The target was the ComK protein from Tepidibacillus, or possibly one domain of it: MKKNQFYPFMLKGSAFFAEPIQDRGLLLKVLYQDGTKEIFSTTAQSFLNQMIHFFGYDLVPLRKQYGQAIGKQQMVPLPLLEDWILIPLKLSNQPNGEFFTGWVVAQSMVHMEEENKSITKLFLEGNHMIYCGHRLSFCDQQIRHVALVQHRYRLLHGKGNLQLKEGRLSYFL

The starting design was a 67-residue minibinder: DRERRRQLRAGIERAREIMRIVRRAKLAFLAANPSGSGAVEKQLDKYADMTEYFFRERLRLKRKLRR

Structure prediction before any mutation:
Amino acid sequence: MKKNQFYPFMLKGSAFFAEPIQDRGLLLKVLYQDGTKEIFSTTAQSFLNQMIHFFGYDLVPLRKQYGQAIGKQQMVPLPLLEDWILIPLKLSNQPNGEFFTGWVVAQSMVHMEEENKSITKLFLEGNHMIYCGHRLSFCDQQIRHVALVQHRYRLLHGKGNLQLKEGRLSYFL
Amino acid sequence: DRERRRQLRAGIERAREIMRIVRRAKLAFLAANPSGSGAVEKQLDKYADMTEYFFRERLRLKRKLRR
């Protein structure tokens, strides 16, 4: 019986992203809403795919579905539950470090503020503070996209309302 | 604290929603695979493990909320 490393994240996760560790390469850092952290020998892509597959989705169709709601093909927020929406951002522990695409739970975002013209500081549930390799206006836009994505999720997963059209509904619960 | 209780209630509801999704996936899987096999049994074990984990976590969170 194997314990899935992503199960606690689905209940109390704030963010996950790659972190370079000296003499060990890139490892996955996972931040939790209770202030705790974990490091795993896996990639952000693998961690994300495990969660996506847990819900019965595949990444490419999922991204396409919700990308249409916001007019984008890349950096698309992904709703795995109605109130559990993952935001793709380039993340780092340091403002002058290397940034890699990671994921922030929208519902765990507390505050954002400009660090400089190219970097945004993120404050997450659990008193975590990390850096985003995007300017503040981009991060603000990603947050606004969450609302559109959440609305689309509700329409597609409406309780028993199959009169909503689909295009729409063919792959859901 | 109000923030801690909000986080606990959100986790409780999330665990419930996840178990419901797993149950629907299990039922759809059984409907698509009416004949048993080793691969079917392995998948059913996965659904059982998923359900057990989130069931236990929901109870644990409910106990914390009562404190």
């Amino acid at each position: 019986m194997k314990k899935n490393q992503f199960y606690p994240f689905m209940l109390k996760g704030s963010a996950f992203f790659a972190e370079p560790i000296q003499d060990r390469g890139l490892l996955l850092k996972v931040l939790y809403q209770d202030g705790t952290k974990e490091i795993f020998s896996t990639t952000a892509q693998s961690f994300l795919n495990q969660m996506i597959h847990f819900f019965g989705y595949d990444l490419v169709p999922l991204r396409k579905q919700y990308g249409q709601a916001i007019g984008k093909q890349q950096m698309v927020p992904l709703p795995l539950l109605e109130d559990w929406i993952l935001i793709p951002l380039k993340l780092s522990n340091q403002p002058n470090g290397e940034f890699f695409t990671g994921w922030v739970v929208a519902q765990s975002m507390v505050h954002m503020e400009e660090e400089n013209k190219s970097i945004t500081k993120l404050f997450l549930e659990g008193n975590h503070m990390i850096y985003c390799g995007h300017r503040l206006s981009f991060c603000d836009q990603q947050i606004r996209h969450v609302a559109l994505v959440q609305h689309r999720y509700r329409l597609l997963h409406g309780k028993g309302n199959l009169q909503l059209k689909e295009g729409r509904l063919s792959y859901f619960l | 604290d109000r923030e801690r209780r909000r986080q606990l209630r959100a986790g409780i509801e999330r665990a419930r929603e996840i178990m419901r999704i797993v149950r629907r996936a299990k039922l759809a899987f059984l409907a698509a695979n009416p004949s048993g096999s080793g691969a079917v049994e392995k998948q059913l074990d996965k659904y059982a493990d998923m359900t057990e984990y989130f069931f236990r976590e929901r109870l644990r969170l409910k106990r914390k909320l009562r404190r």

The binder laid two helices against a largely nonpolar target surface made of Tyr7, Met10, Leu11, Phe54, Phe55, Leu81 and Trp84, with the target's acidic Glu125 in a loop. All structures and binding effects described here were computed, not measured. The starting design served as the first lead.

## Mutant 1: R6Y + I18R

In the binder's first helix, Arg6 formed a salt bridge with target Glu125, and Ile18 rested on target Met10 and Phe54. The mutant ranked worse than the current lead. It had no reliable pose, plausibly because it gave up an ion pair and put a charge against nonpolar side chains.

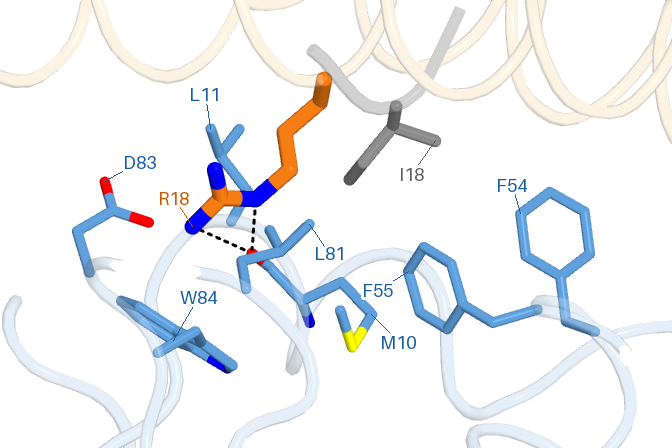
I18R near target Met10 and Phe54, with the old side chain gray, the new one orange and target residues blue. Each close-up shows one of several predicted models, with close polar atoms joined by dashes; the text goes by what most predictions agree on, which may be fewer bonds.

## Mutant 2: R6M + Y53F

Binder Arg6 paired with target Glu125, while Tyr53, in the second helix, lay against target Tyr7. This combination came out behind in the prediction. Its placement was uncertain, and either the lost charge or the missing hydroxyl could have been responsible.

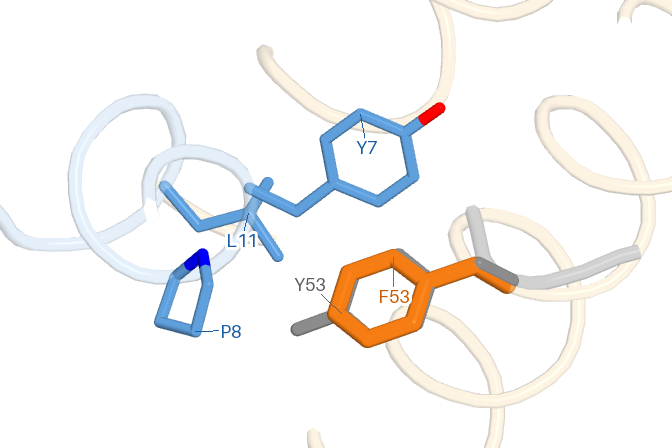
Y53F with target Tyr7, Pro8 and Leu11.

## Mutant 3: M50I + F54I

Both positions lay in the second helix: Met50 touched target Phe54, and the binder's own Phe54 spanned target Tyr7, Met10, Leu11 and Phe54. The mutant scored far below the lead. No dependable pose emerged; isoleucine probably could not cover the surface that a flat ring had.

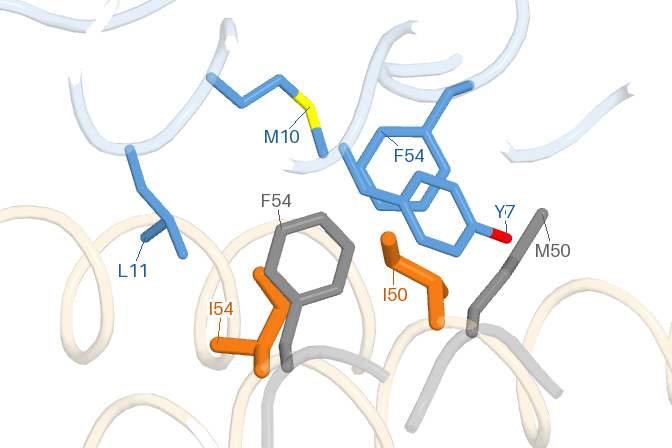
F54I and M50I with target Tyr7, Met10, Leu11 and Phe54.

## Mutant 4: E3N + R14I

In the first helix, Glu3 sat near the like-charged target Glu125. Binder Arg14 lay across target Leu11, Leu81 and Trp84 and hydrogen-bonded to the Leu11 backbone. The modelled interaction got weaker. With the pose unresolved, one possibility was that losing arginine's reach outweighed any relief from repulsion.

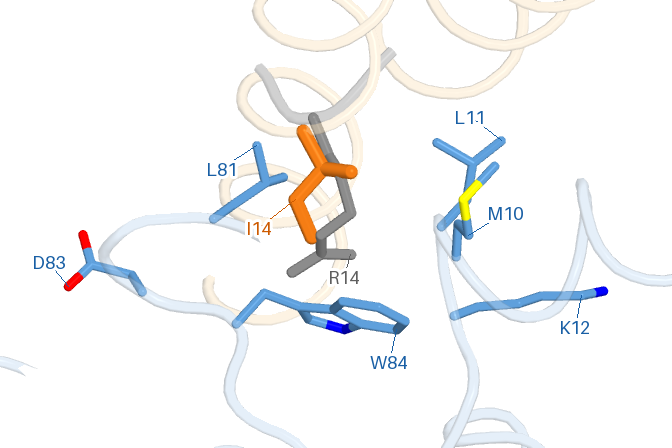
R14I with target Leu11, Leu81 and Trp84.

## Mutant 5: M50L + E57R

Along the second helix, Met50 leaned on target Phe54 and Glu57 on target Leu11. By the score, the mutant was far inferior. It could not be placed with confidence, so the effects of branching at 50 and charge reversal at 57 remained unexplained.

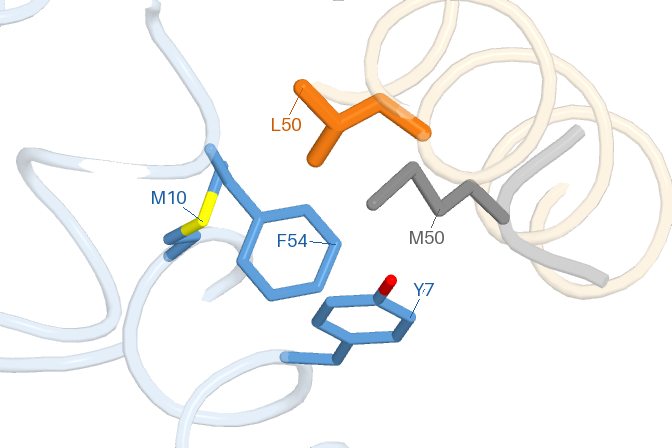
M50L with target Tyr7, Met10 and Phe54.

## Mutant 6: R6H + F54V

These mutations replaced the arginine paired with target Glu125 and the binder ring amid target Tyr7, Met10, Leu11 and Phe54. The result ranked worse. Neither His6 nor Val54 kept a steady contact, probably because both were too short. The binder shifted, its Ile18 trading target Phe54 for Leu11 and its Arg14 leaving target Leu81.

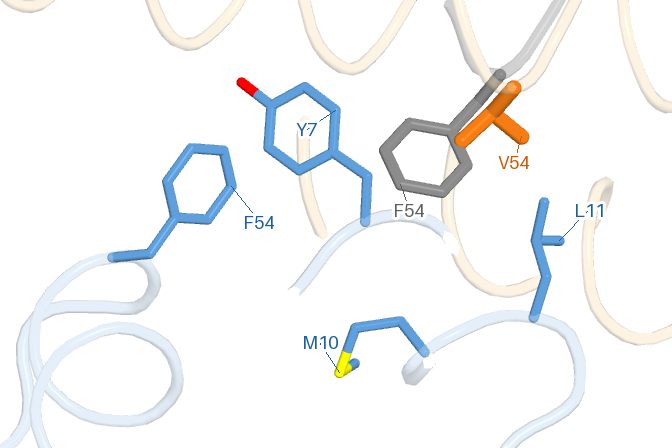
F54V with target Tyr7, Met10, Leu11 and Phe54.

## Mutant 7: R6K + E57I

Binder Arg6 bridged to target Glu125, and binder Glu57 rested on target Leu11. The prediction put this mutant far behind, without a trustworthy pose. Retaining a positive charge at 6 was not enough in this pair, although isoleucine at 57 might have caused the loss.

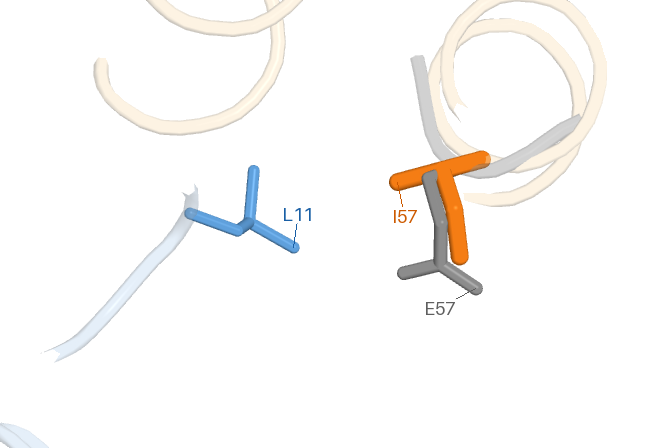
E57I with target Leu11.

## Mutant 8: Q7K + R14I

Gln7, in the first helix, hydrogen-bonded to target Glu125, while binder Arg14 covered target Leu11, Leu81 and Trp84. The modelled interaction became much weaker. No clear pose was found. R14I had now lost with two different partners, suggesting that a short, branched side chain was a poor substitute there.

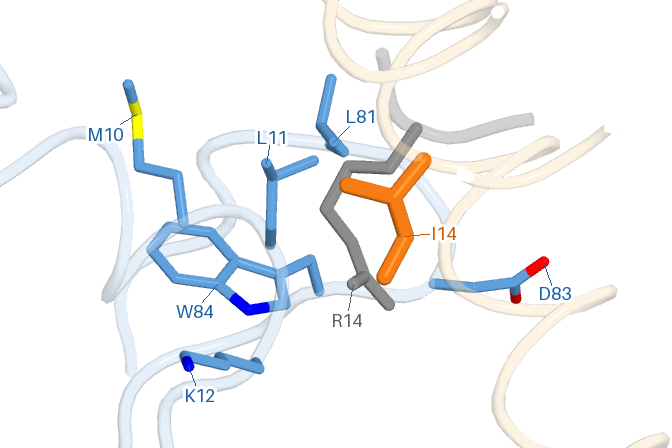
R14I beside target Met10, Leu11, Leu81 and Trp84.

## Mutant 9: E17Y + Y53F

Glu17, in the first helix, only grazed target Leu81; binder Tyr53 met target Tyr7. The pair scored below the lead. Its pose was uncertain, leaving open whether added bulk at 17 or the missing hydroxyl at 53 mattered.

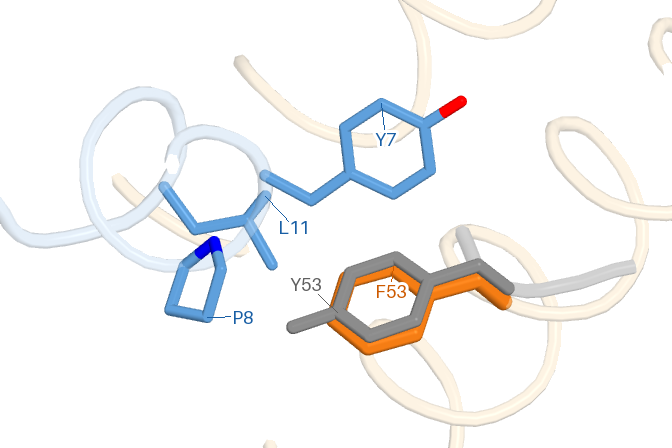
Y53F beside target Tyr7, Pro8 and Leu11.

## Mutant 10: R24A + F54I

Arg24, in the first helix, brushed target Leu173, while binder Phe54 sat among target Tyr7, Met10, Leu11 and Phe54. This mutant was inferior by the score. Ala24 made no lasting contact, and Ile54 reached only target Leu11. The binder moved, bringing its Met50 onto target Tyr7 and Met10 but breaking its Arg6 salt bridge. The smaller side chain at 54 likely anchored it less well.

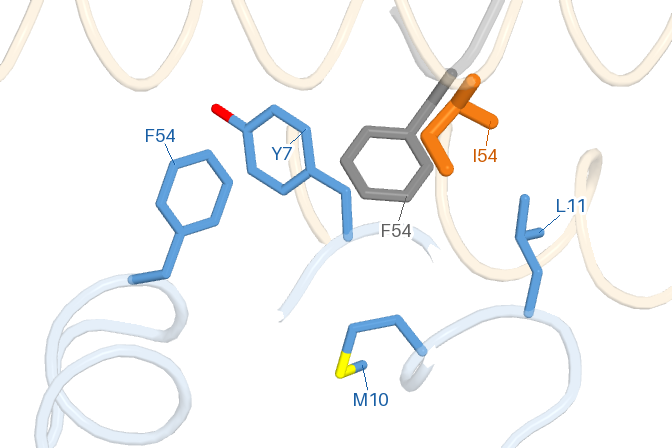
F54I with target Tyr7, Met10, Leu11 and Phe54.

## Mutant 11: A15P + M50L

Binder Ala15 lightly touched target Leu11, and binder Met50 lay on target Phe54. The mutant ranked worse and had no reliable pose. Proline lacks the backbone NH that a helix needs, so it may have distorted the first helix.

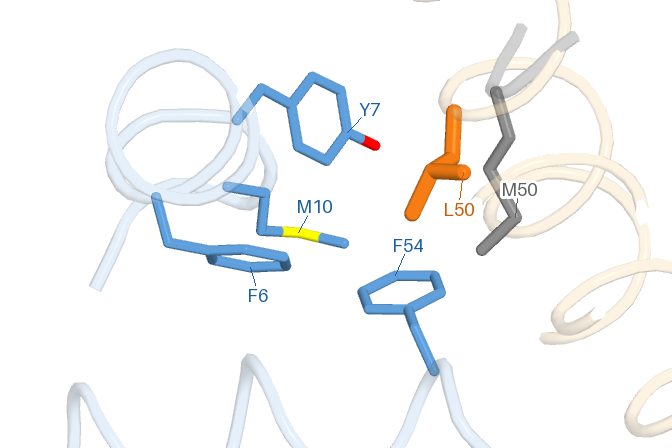
M50L with target Phe6, Tyr7, Met10 and Phe54.

## Mutant 12: E17A + I21N

On neighboring turns of the first helix, Glu17 skimmed target Leu81 and Ile21 rested on target Phe55. The mutant came out ahead in the prediction and became the current lead, carrying both mutations forward.

Ala17 now packed against target Leu81. Asn21 touched target Phe55 and Leu81 and hydrogen-bonded to target Tyr153. Binder Arg24 gained packing and a hydrogen bond with target Tyr57, while binder Arg14 lost target Leu81 and its bond to the Leu11 backbone. A small, uncharged residue may have suited Leu81 better than glutamate or tyrosine, though neither mutation was tested alone.

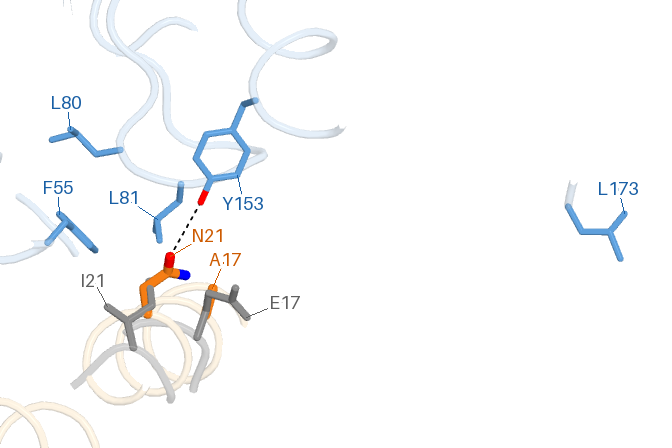
I21N and E17A with target Phe55, Leu81 and Tyr153.

## Mutant 13: M50L + F54W

In the new lead, Met50 still touched target Phe54, and the binder's Phe54 still occupied the patch around target Met10 and Leu11. The mutant scored far below that lead, with no dependable pose. Larger and smaller replacements at 54 had now both lost, hinting at a fit specific to phenylalanine, though M50L could also have contributed.

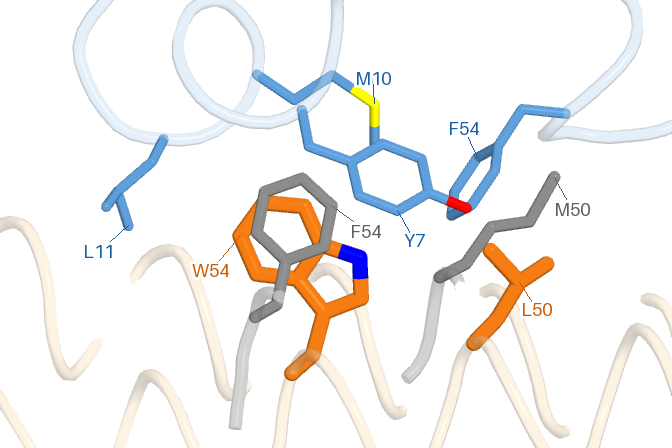
F54W and M50L with target Tyr7, Met10, Leu11 and Phe54.

## Mutant 14: A25Q + M50K

Ala25, in the first helix, contacted target Phe55, and Met50, in the second, contacted target Phe54. The modelled interaction got much stronger, and both mutations entered the lead.

Gln25 and Lys50 kept those contacts, and each added a hydrogen bond to the backbone of target Phe54. Long, unbranched stems with polar tips could apparently lie along the rings and also reach the backbone, a bond unavailable to isoleucine or leucine side chains at 50. The gain came even though binder Asn21 lost its bond to target Tyr153 and binder Arg24 left target Tyr57.

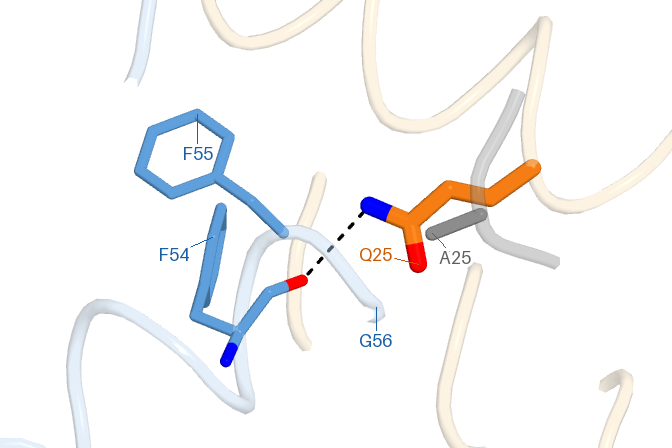
A25Q with target Phe54, Phe55 and Gly56.

## Mutant 15: E3R + R6M

Binder Glu3 faced target Glu125 with a like charge, while binder Arg6 formed a salt bridge to it. The mutant ranked far worse than the current lead. Arg3 took over the bridge, but Met6 had no steady contact, the pose shifted, and binder Lys50 lost its backbone hydrogen bond. Moving the ion pair by a helical turn may have pulled the binder out of register.

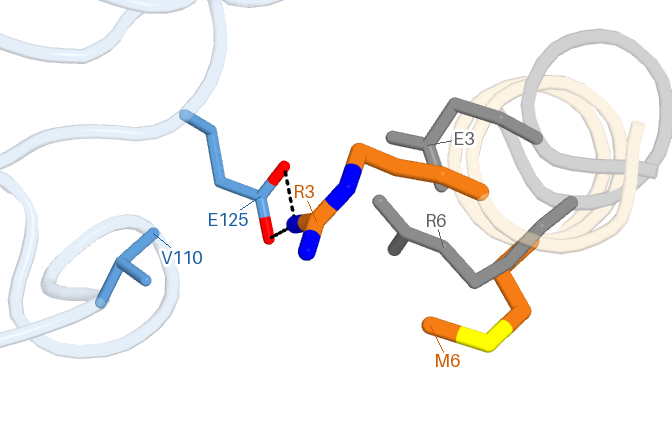
E3R and R6M with target Val110 and Glu125.

## Mutant 16: E13A + K46E

Neither Glu13, in the first helix, nor Lys46, in the second, touched the target consistently. The mutant was superior by the score, and both mutations were kept. Ala13 and Glu46 made no steady contact either, so contacts did not explain the gain. Helix stability or overall charge might have contributed.

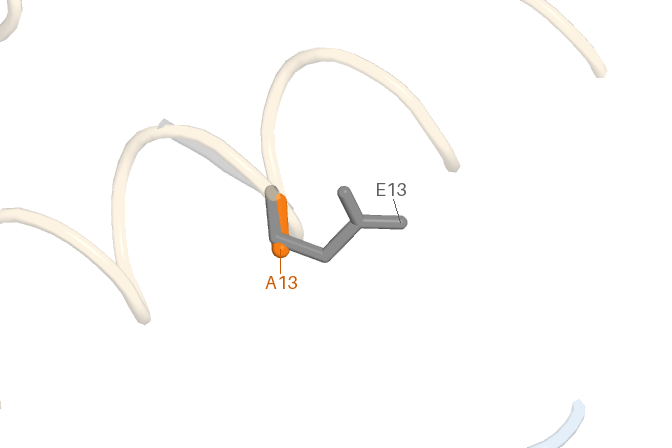
E13A, with no target residue close enough to be drawn.

## The final design

Mutant 16 was the best overall, combining E13A + E17A + I21N + A25Q + K46E + M50K. It ranked far better than the start and had a confidently predicted interface: DRERRRQLRAGIARARAIMRNVRRQKLAFLAANPSGSGAVEKQLDEYADKTEYFFRERLRLKRKLRR

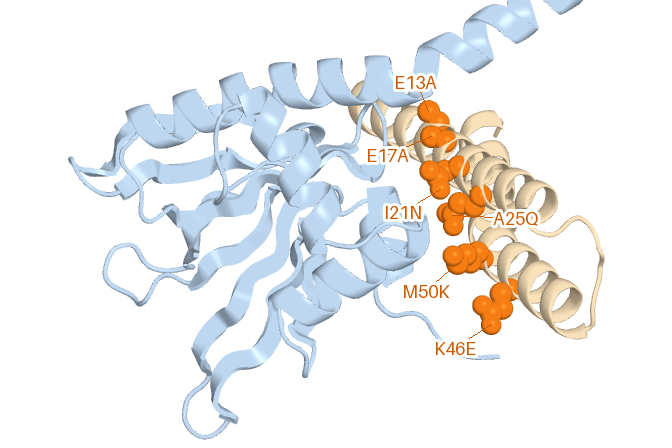
The final complex, with the target pale blue, the binder pale orange and side chains that differ from the start as orange spheres.

## What the predictions favored

The predictions favored a nonpolar center on target Tyr7, Met10, Leu11 and Phe54, covered by binder Phe54, Ile18 and Val22 and flanked by binder Tyr53 and Glu57. Long side chains with polar tips suited the rim: binder Gln25 and Lys50 bonded to the backbone of target Phe54, while binder Arg14 lay on target Leu11 and Trp84 and, in the final model, bonded to the Met10 backbone. The best design also kept Arg6 paired with target Glu125, a small alanine at 17, and Asn21 against target Phe55.

The changes to avoid were resizing binder Phe54, replacing Arg6, Arg14, Tyr53 or Glu57, and placing a branched hydrocarbon at 50, a charge at 18 or a proline within the helix. Because every mutant carried two mutations, these preferences remained inferences about individual positions.